# Designing a minibinder against an NrdR family protein

The target was a transcriptional regulator of the NrdR family from Methylobacteriaceae.

Target sequence: MICPKCSSDTRVIDSRPHEDDSGVIRRRRECVACGHRFVTQEGTINIAGMRAKRRRAQAAYLARLDPAVKAARVAASNLRRDAKTEAGETGRPLVEVLRAWNLPPAASSSQRSPA

Starting binder: SRAEGERLAVALWLRIIEIYEEMEPGEELSPEEILRRALARAEFSRSQSELAHAEYERRLRDPNFASPGSPEREMVEDISAELRRYLAAQ

Modelled complex:
Amino acid sequence: MICPKCSSDTRVIDSRPHEDDSGVIRRRRECVACGHRFVTQEGTINIAGMRAKRRRAQAAYLARLDPAVKAARVAASNLRRDAKTEAGETGRPLVEVLRAWNLPPAASSSQRSPA
Amino acid sequence: SRAEGERLAVALWLRIIEIYEEMEPGEELSPEEILRRALARAEFSRSQSELAHAEYERRLRDPNFASPGSPEREMVEDISAELRRYLAAQ
């Protein structure tokens, strides 16, 4: 890594793990010629952690920039409320009503149960 | 029934959104592939797919459904066109 001010060689004077990504190391470097200090990020790619972060950022981006996604989320919320009413009126478990309507459960993981 | 078609239309939207949310940044899937994955995830029967398609077509005929050229209307137009192709191919 060369010095951004004078293009001379540099040396690492401190290394620390990156706060947000354990697969990345923040390094403090010093120019051997002019003494300029700067920070770099070095390391292997944490593919699983990067995919999770990208997925969350993409979801937030789509929700902000796509009114159709927002409309679908509102419609789904309304249908889940209607499913609760239907379950109460018919005596059916909510998970059965949601499955009959092809709706994913909001906060339940009962999809692992046999139908 | 109209109420079942309305529910199925929303359910298919949700599955499509789930696929978009799971895509990596910069990944591009064709509308055909997105629909195929959404239908498989939802386990839609042919009759359920037909009911959802009928509901999307009904919305597109309604002059009060979303502004022309709006993202919501364009999404429904794309889904309905791809669903029609899917049903014709089955």

All structures and effects on binding were computed from a model's assessment of the interface, not measured.

## Step 1: Ala11Asp

Ala11Asp, in helix 1, was predicted to impair binding relative to the starting design, which remained the reference (the best design so far). Ala11 had rested against target Asn102, and the variant could not be placed reliably. This snug site probably left a carboxylate little room or water.

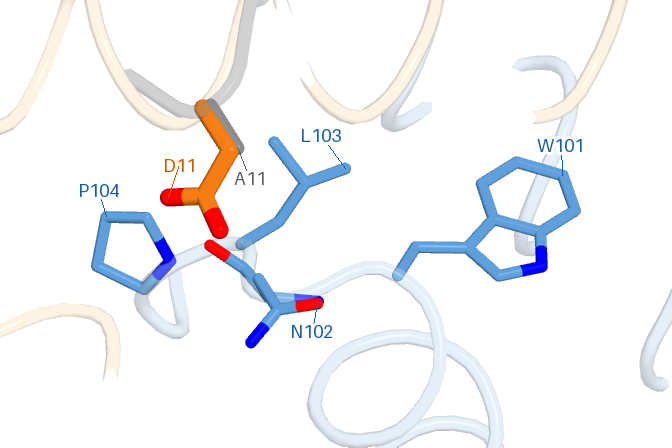
Ala11Asp overlaid on the reference pose, with the old side chain gray, the new one orange and target Trp101 to Pro104 blue. Throughout, dashed lines are the polar contacts of just the one model drawn; the text goes by what most predictions agree on, which may be fewer bonds.

## Step 2: Arg7Ala/Arg15Tyr

The helix 1 pair Arg7Ala/Arg15Tyr ranked lower and was dropped. Arg7 had lain against target Leu79 and Trp101, and Arg15 against target Pro104. No dependable pose emerged, perhaps because those surfaces suited long, flexible side chains, though either mutation could have been responsible.

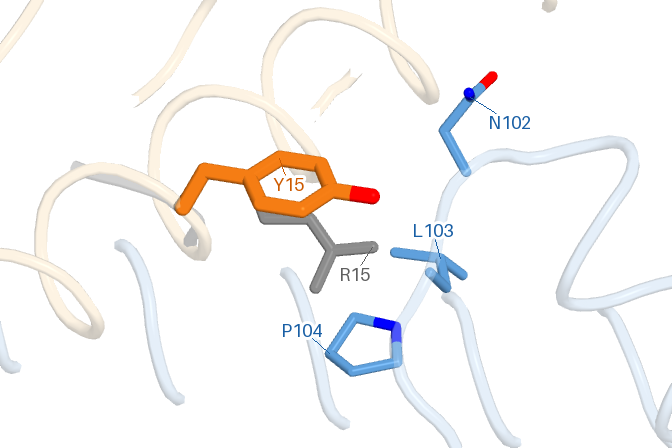
Arg15Tyr overlaid on the reference pose beside target Asn102, Leu103 and Pro104.

## Step 3: Leu8Arg

Leu8Arg, in helix 1, left the ranking about level and was not kept. Arginine preserved leucine's packing with target Asn102 and added hydrogen bonds to that residue and the target's Ala100 backbone. Binder Tyr20 and Gln48 lost their hydrogen bonds, possibly cancelling the gain.

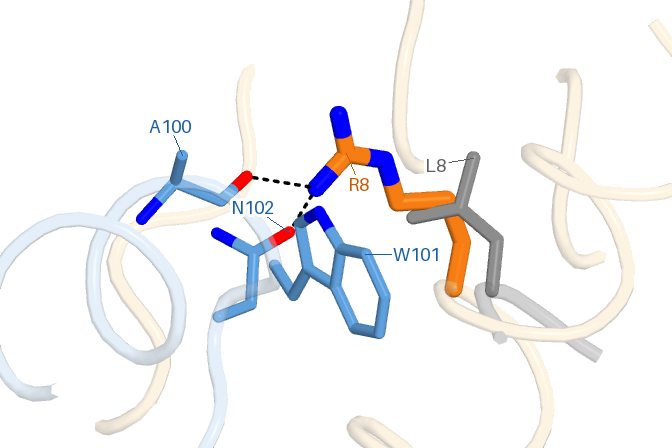
Leu8Arg with target Ala100, Trp101 and Asn102.

## Step 4: Gly5Ala/Glu43Gly

Gly5Ala/Glu43Gly was expected neither to help nor to hurt, so the reference stood. Position 5, in helix 1, had no lasting target contact in either form. Loop position 43 gained only a faint touch with target Asn102.

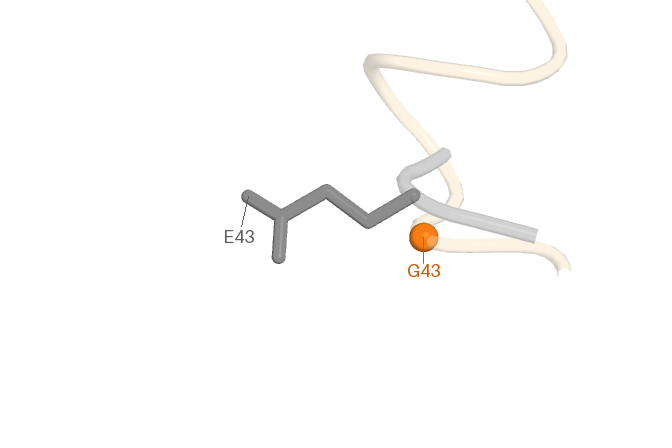
Glu43Gly, with no target residue close enough to draw.

## Step 5: Leu14His

Leu14His, in helix 1, was expected to hurt and was discarded. Leucine had covered target Ala76, whereas histidine left the binder's placement uncertain. A polar ring was probably a poor partner for that methyl group.

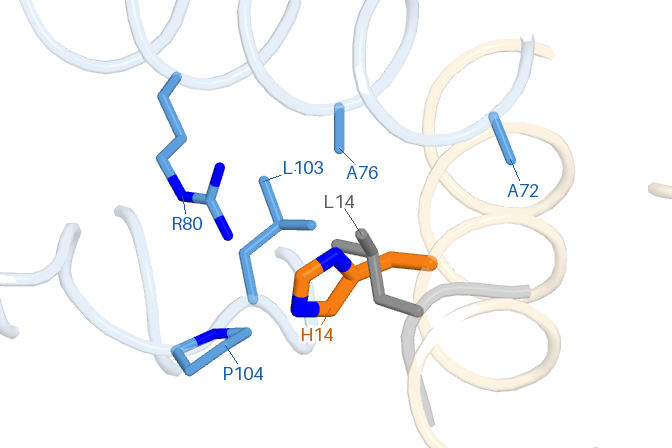
Leu14His among target Ala72, Ala76, Arg80, Leu103 and Pro104.

## Step 6: Trp13Arg

Trp13Arg, in helix 1, was predicted to improve binding and became the reference. Tryptophan had sat against target Ala72, while arginine only grazed target Ala68 and Ala72. The binder shifted, and its Arg15 gained a hydrogen bond to target Asn102 as its Tyr20, Pro25 and Gln48 lost contacts. Removing the rigid ring may have let the helix settle more favorably.

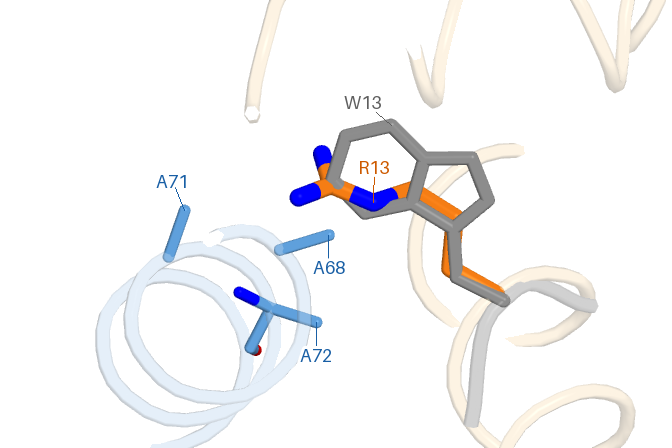
Trp13Arg near target Ala68, Ala71 and Ala72.

## Step 7: Ala11Leu

With Ala11Leu, the design ranked far lower and was set aside. Alanine's fit against target Asn102 gave way to an unresolved pose. Since both a charged and a hydrophobic replacement had fared poorly, size was the likely constraint.

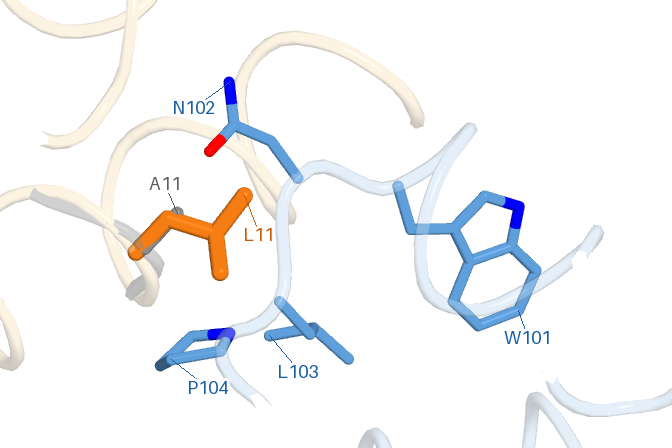
Ala11Leu overlaid on the reference pose beside target Trp101 to Pro104.

## Step 8: Glu21Asp

Glu21Asp, in helix 1, made little difference to predicted binding and was not adopted. The shorter acid lost the salt bridge to target Arg73, the pose moved, and binder Tyr20 left target Leu65. The bridge therefore appeared dispensable, at least while the negative charge remained.

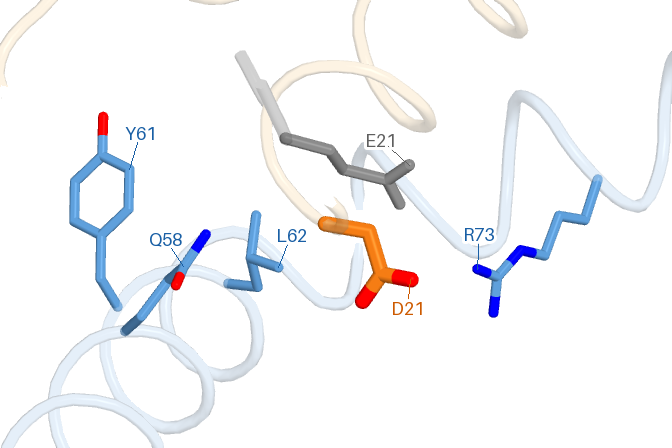
Glu21Asp with target Gln58, Tyr61, Leu62 and Arg73.

## Step 9: Ser67Pro

The loop mutation Ser67Pro ranked higher and was carried forward. Neither residue made steady contact with the target, and binder Tyr20 parted from target Leu65 as the pose changed, so the contacts did not explain the gain. Proline may have stiffened the loop before helix 4.

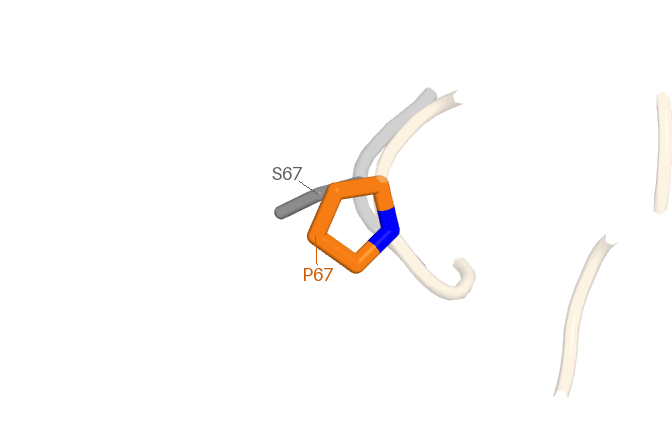
Ser67Pro, with the old binder overlaid on the new pose and no target residue near enough to draw.

## Step 10: Arg13Val/Phe44His

Arg13Val/Phe44His was predicted to impair binding severely and was rejected. Arg13 had by now settled against target Ala72, and loop residue Phe44 brushed target Asn102. The variant had no trustworthy pose. Valine's low helix propensity or histidine's polarity could have contributed, but neither mutation was tested alone.

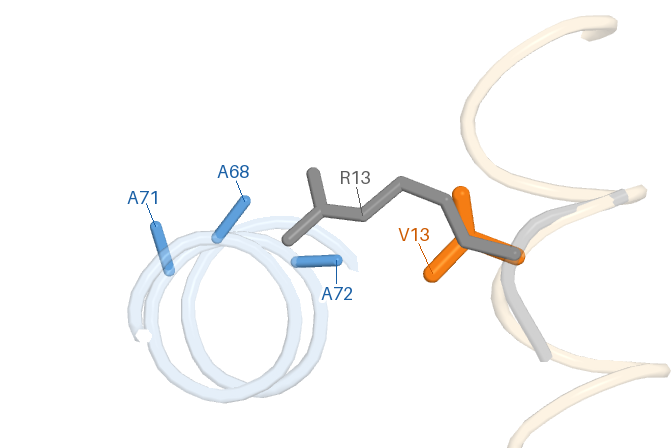
Arg13Val near target Ala68, Ala71 and Ala72.

## Step 11: Gln48Ile

Gln48Ile, in helix 3, was expected to hurt greatly, leaving the reference unchanged. Neither side chain consistently touched the target, yet the binder moved and its Arg15 lost its hydrogen bonds to target Asn102. The harm was plausibly indirect, with a branched hydrophobic residue disturbing a polar arrangement.

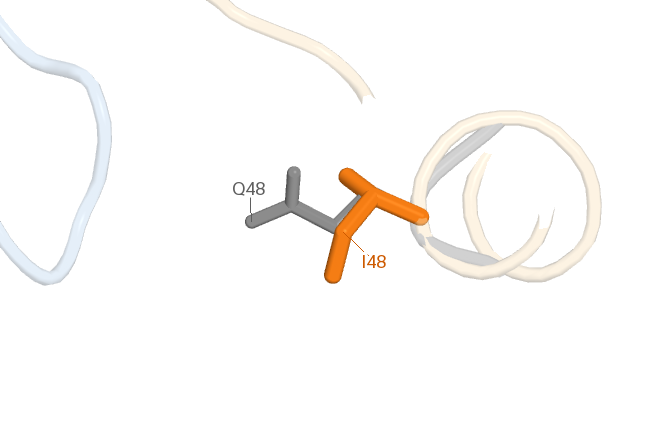
Gln48Ile, with the old binder overlaid on the new pose and no target residue within drawing range.

## Step 12: Glu21Met/Ile34Val

Glu21Met/Ile34Val ranked far lower and was not retained. Methionine reduced the salt bridge with target Arg73 to a glancing contact, while position 34, in helix 2, stayed out of the interface. In the altered pose, binder Pro71 and Met75 left target Pro67 and Ala68. Aspartate had given up the bridge harmlessly, so the lost charge or changed packing within the binder seemed likelier causes.

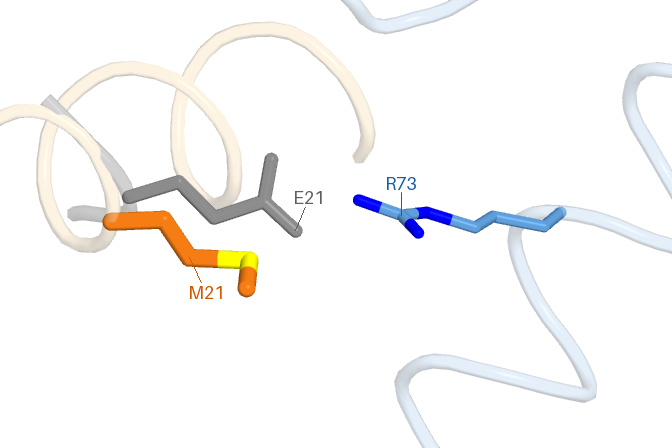
Glu21Met beside target Arg73, with the old binder overlaid on the new pose.

## Step 13: Arg7Gln

Arg7Gln was predicted to impair binding sharply and was dropped. Without arginine lying across target Leu79 and Trp101, no convincing pose formed. Glutamine is shorter and neutral, suggesting that reach, or a positive charge beside the aromatic ring, mattered. This also fitted Step 2, where alanine occupied the position.

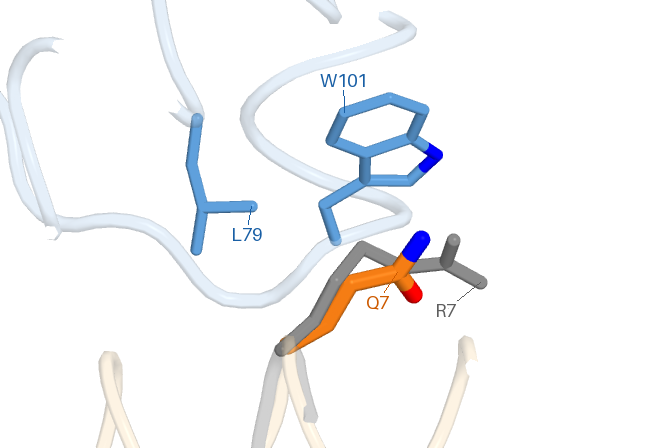
Arg7Gln overlaid on the reference pose beside target Leu79 and Trp101.

## Step 14: Ala42Gly/Arg59Lys

Ala42Gly/Arg59Lys was expected to help and became the reference. Position 42, in helix 2, kept its backbone hydrogen bond to target Asn102, while position 59, in helix 3, remained uninvolved. As the binder shifted, its Arg15 traded a hydrogen bond to target Asn102 for packing and a backbone bond at target Leu103, and its Ile17 reached target Leu62. Glycine may have allowed this adjustment, though its role was not isolated.

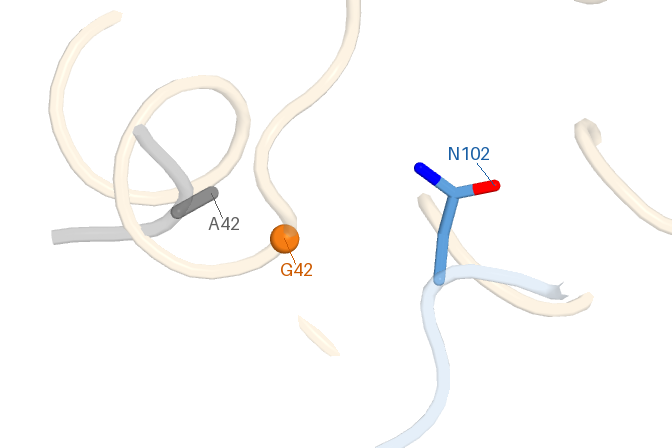
Ala42Gly beside target Asn102.

## Step 15: Leu8Ala/Glu43Gly/Pro71Thr

Together, Leu8Ala/Glu43Gly/Pro71Thr ranked higher, and all three were kept. Position 8 still only skimmed target Asn102, and position 43 exchanged a salt bridge with target Arg99 for light contact with that same asparagine. In helix 4, Thr71 met target Ala68, whereas proline had met target Leu65 and Pro67.

In the new pose, binder Gln48 hydrogen-bonded to the target's Ala100 backbone, while binder Ile17 and Tyr20 lost packing around target Tyr61 and Leu62. Smaller side chains near target Asn102 may have eased the fit, but no single mutation could be credited.

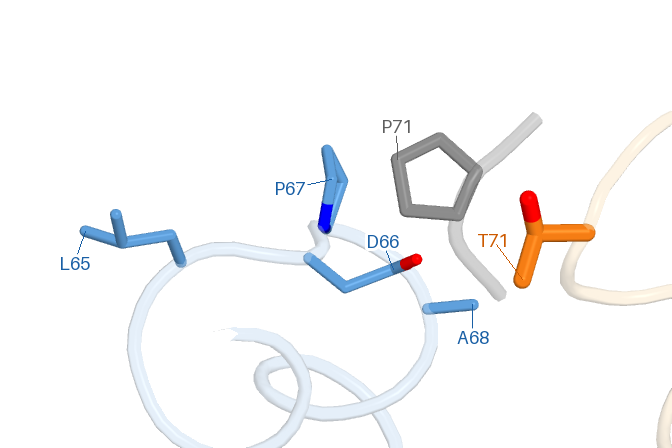
Pro71Thr with target Leu65, Asp66, Pro67 and Ala68.

## Step 16: Arg15Asn

Arg15Asn was expected to hurt and was not kept. Arginine had hydrogen-bonded to the target backbone at Asn102 and Leu103 while lying along Leu103 and Pro104. Asparagine retained only the Asn102 bond, probably for lack of reach. The pose shifted and binder Ala11 met target Leu103, apparently without compensating.

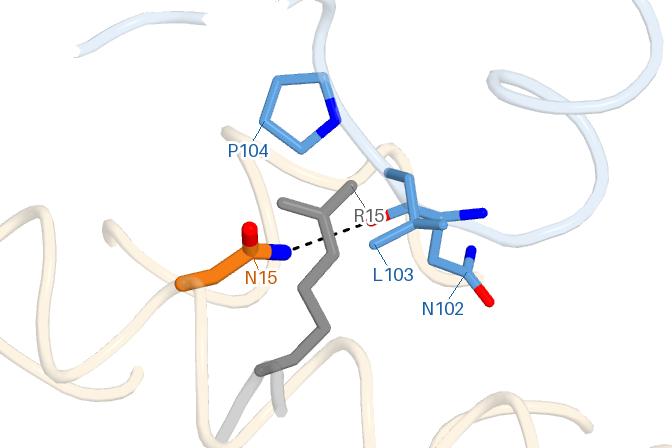
Arg15Asn with target Asn102, Leu103 and Pro104.

## The final design

The best design came from Step 15 and carried Leu8Ala/Trp13Arg/Ala42Gly/Glu43Gly/Arg59Lys/Ser67Pro/Pro71Thr. It ranked far higher than the start, and its interface was predicted with confidence.

Final sequence: SRAEGERAAVALRLRIIEIYEEMEPGEELSPEEILRRALARGGFSRSQSELAHAEYERKLRDPNFAPPGSTEREMVEDISAELRRYLAAQ

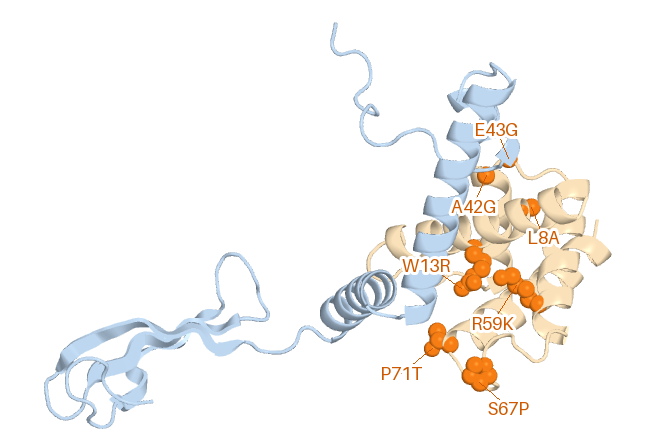
The final complex, with the target pale blue, the binder pale orange and side chains differing from the start as orange spheres.

## What the predictions favored

Helix 1 carried most of the modelled interface. The predictions favored arginine at position 7 against target Leu79 and Trp101, a small alanine at 11 against target Asn102, hydrophobic leucine at 14 against target Ala76 and Pro104, and a long arginine at 15 reaching the target backbone. Binder Val10 and Ile17 added nonpolar packing but were never varied. At position 13, arginine was preferred to tryptophan.

Target Asn102 was also held by the binder's Gly42 backbone, Phe44 ring and Gln48 amide. Salt bridges from positions 21 and 43 appeared expendable, and extra hydrogen bonds from position 8 brought no net gain.

The predictions disfavored enlarging Ala11, shortening Arg7 or Arg15, placing a polar ring at position 14, and replacing polar Gln48 with isoleucine.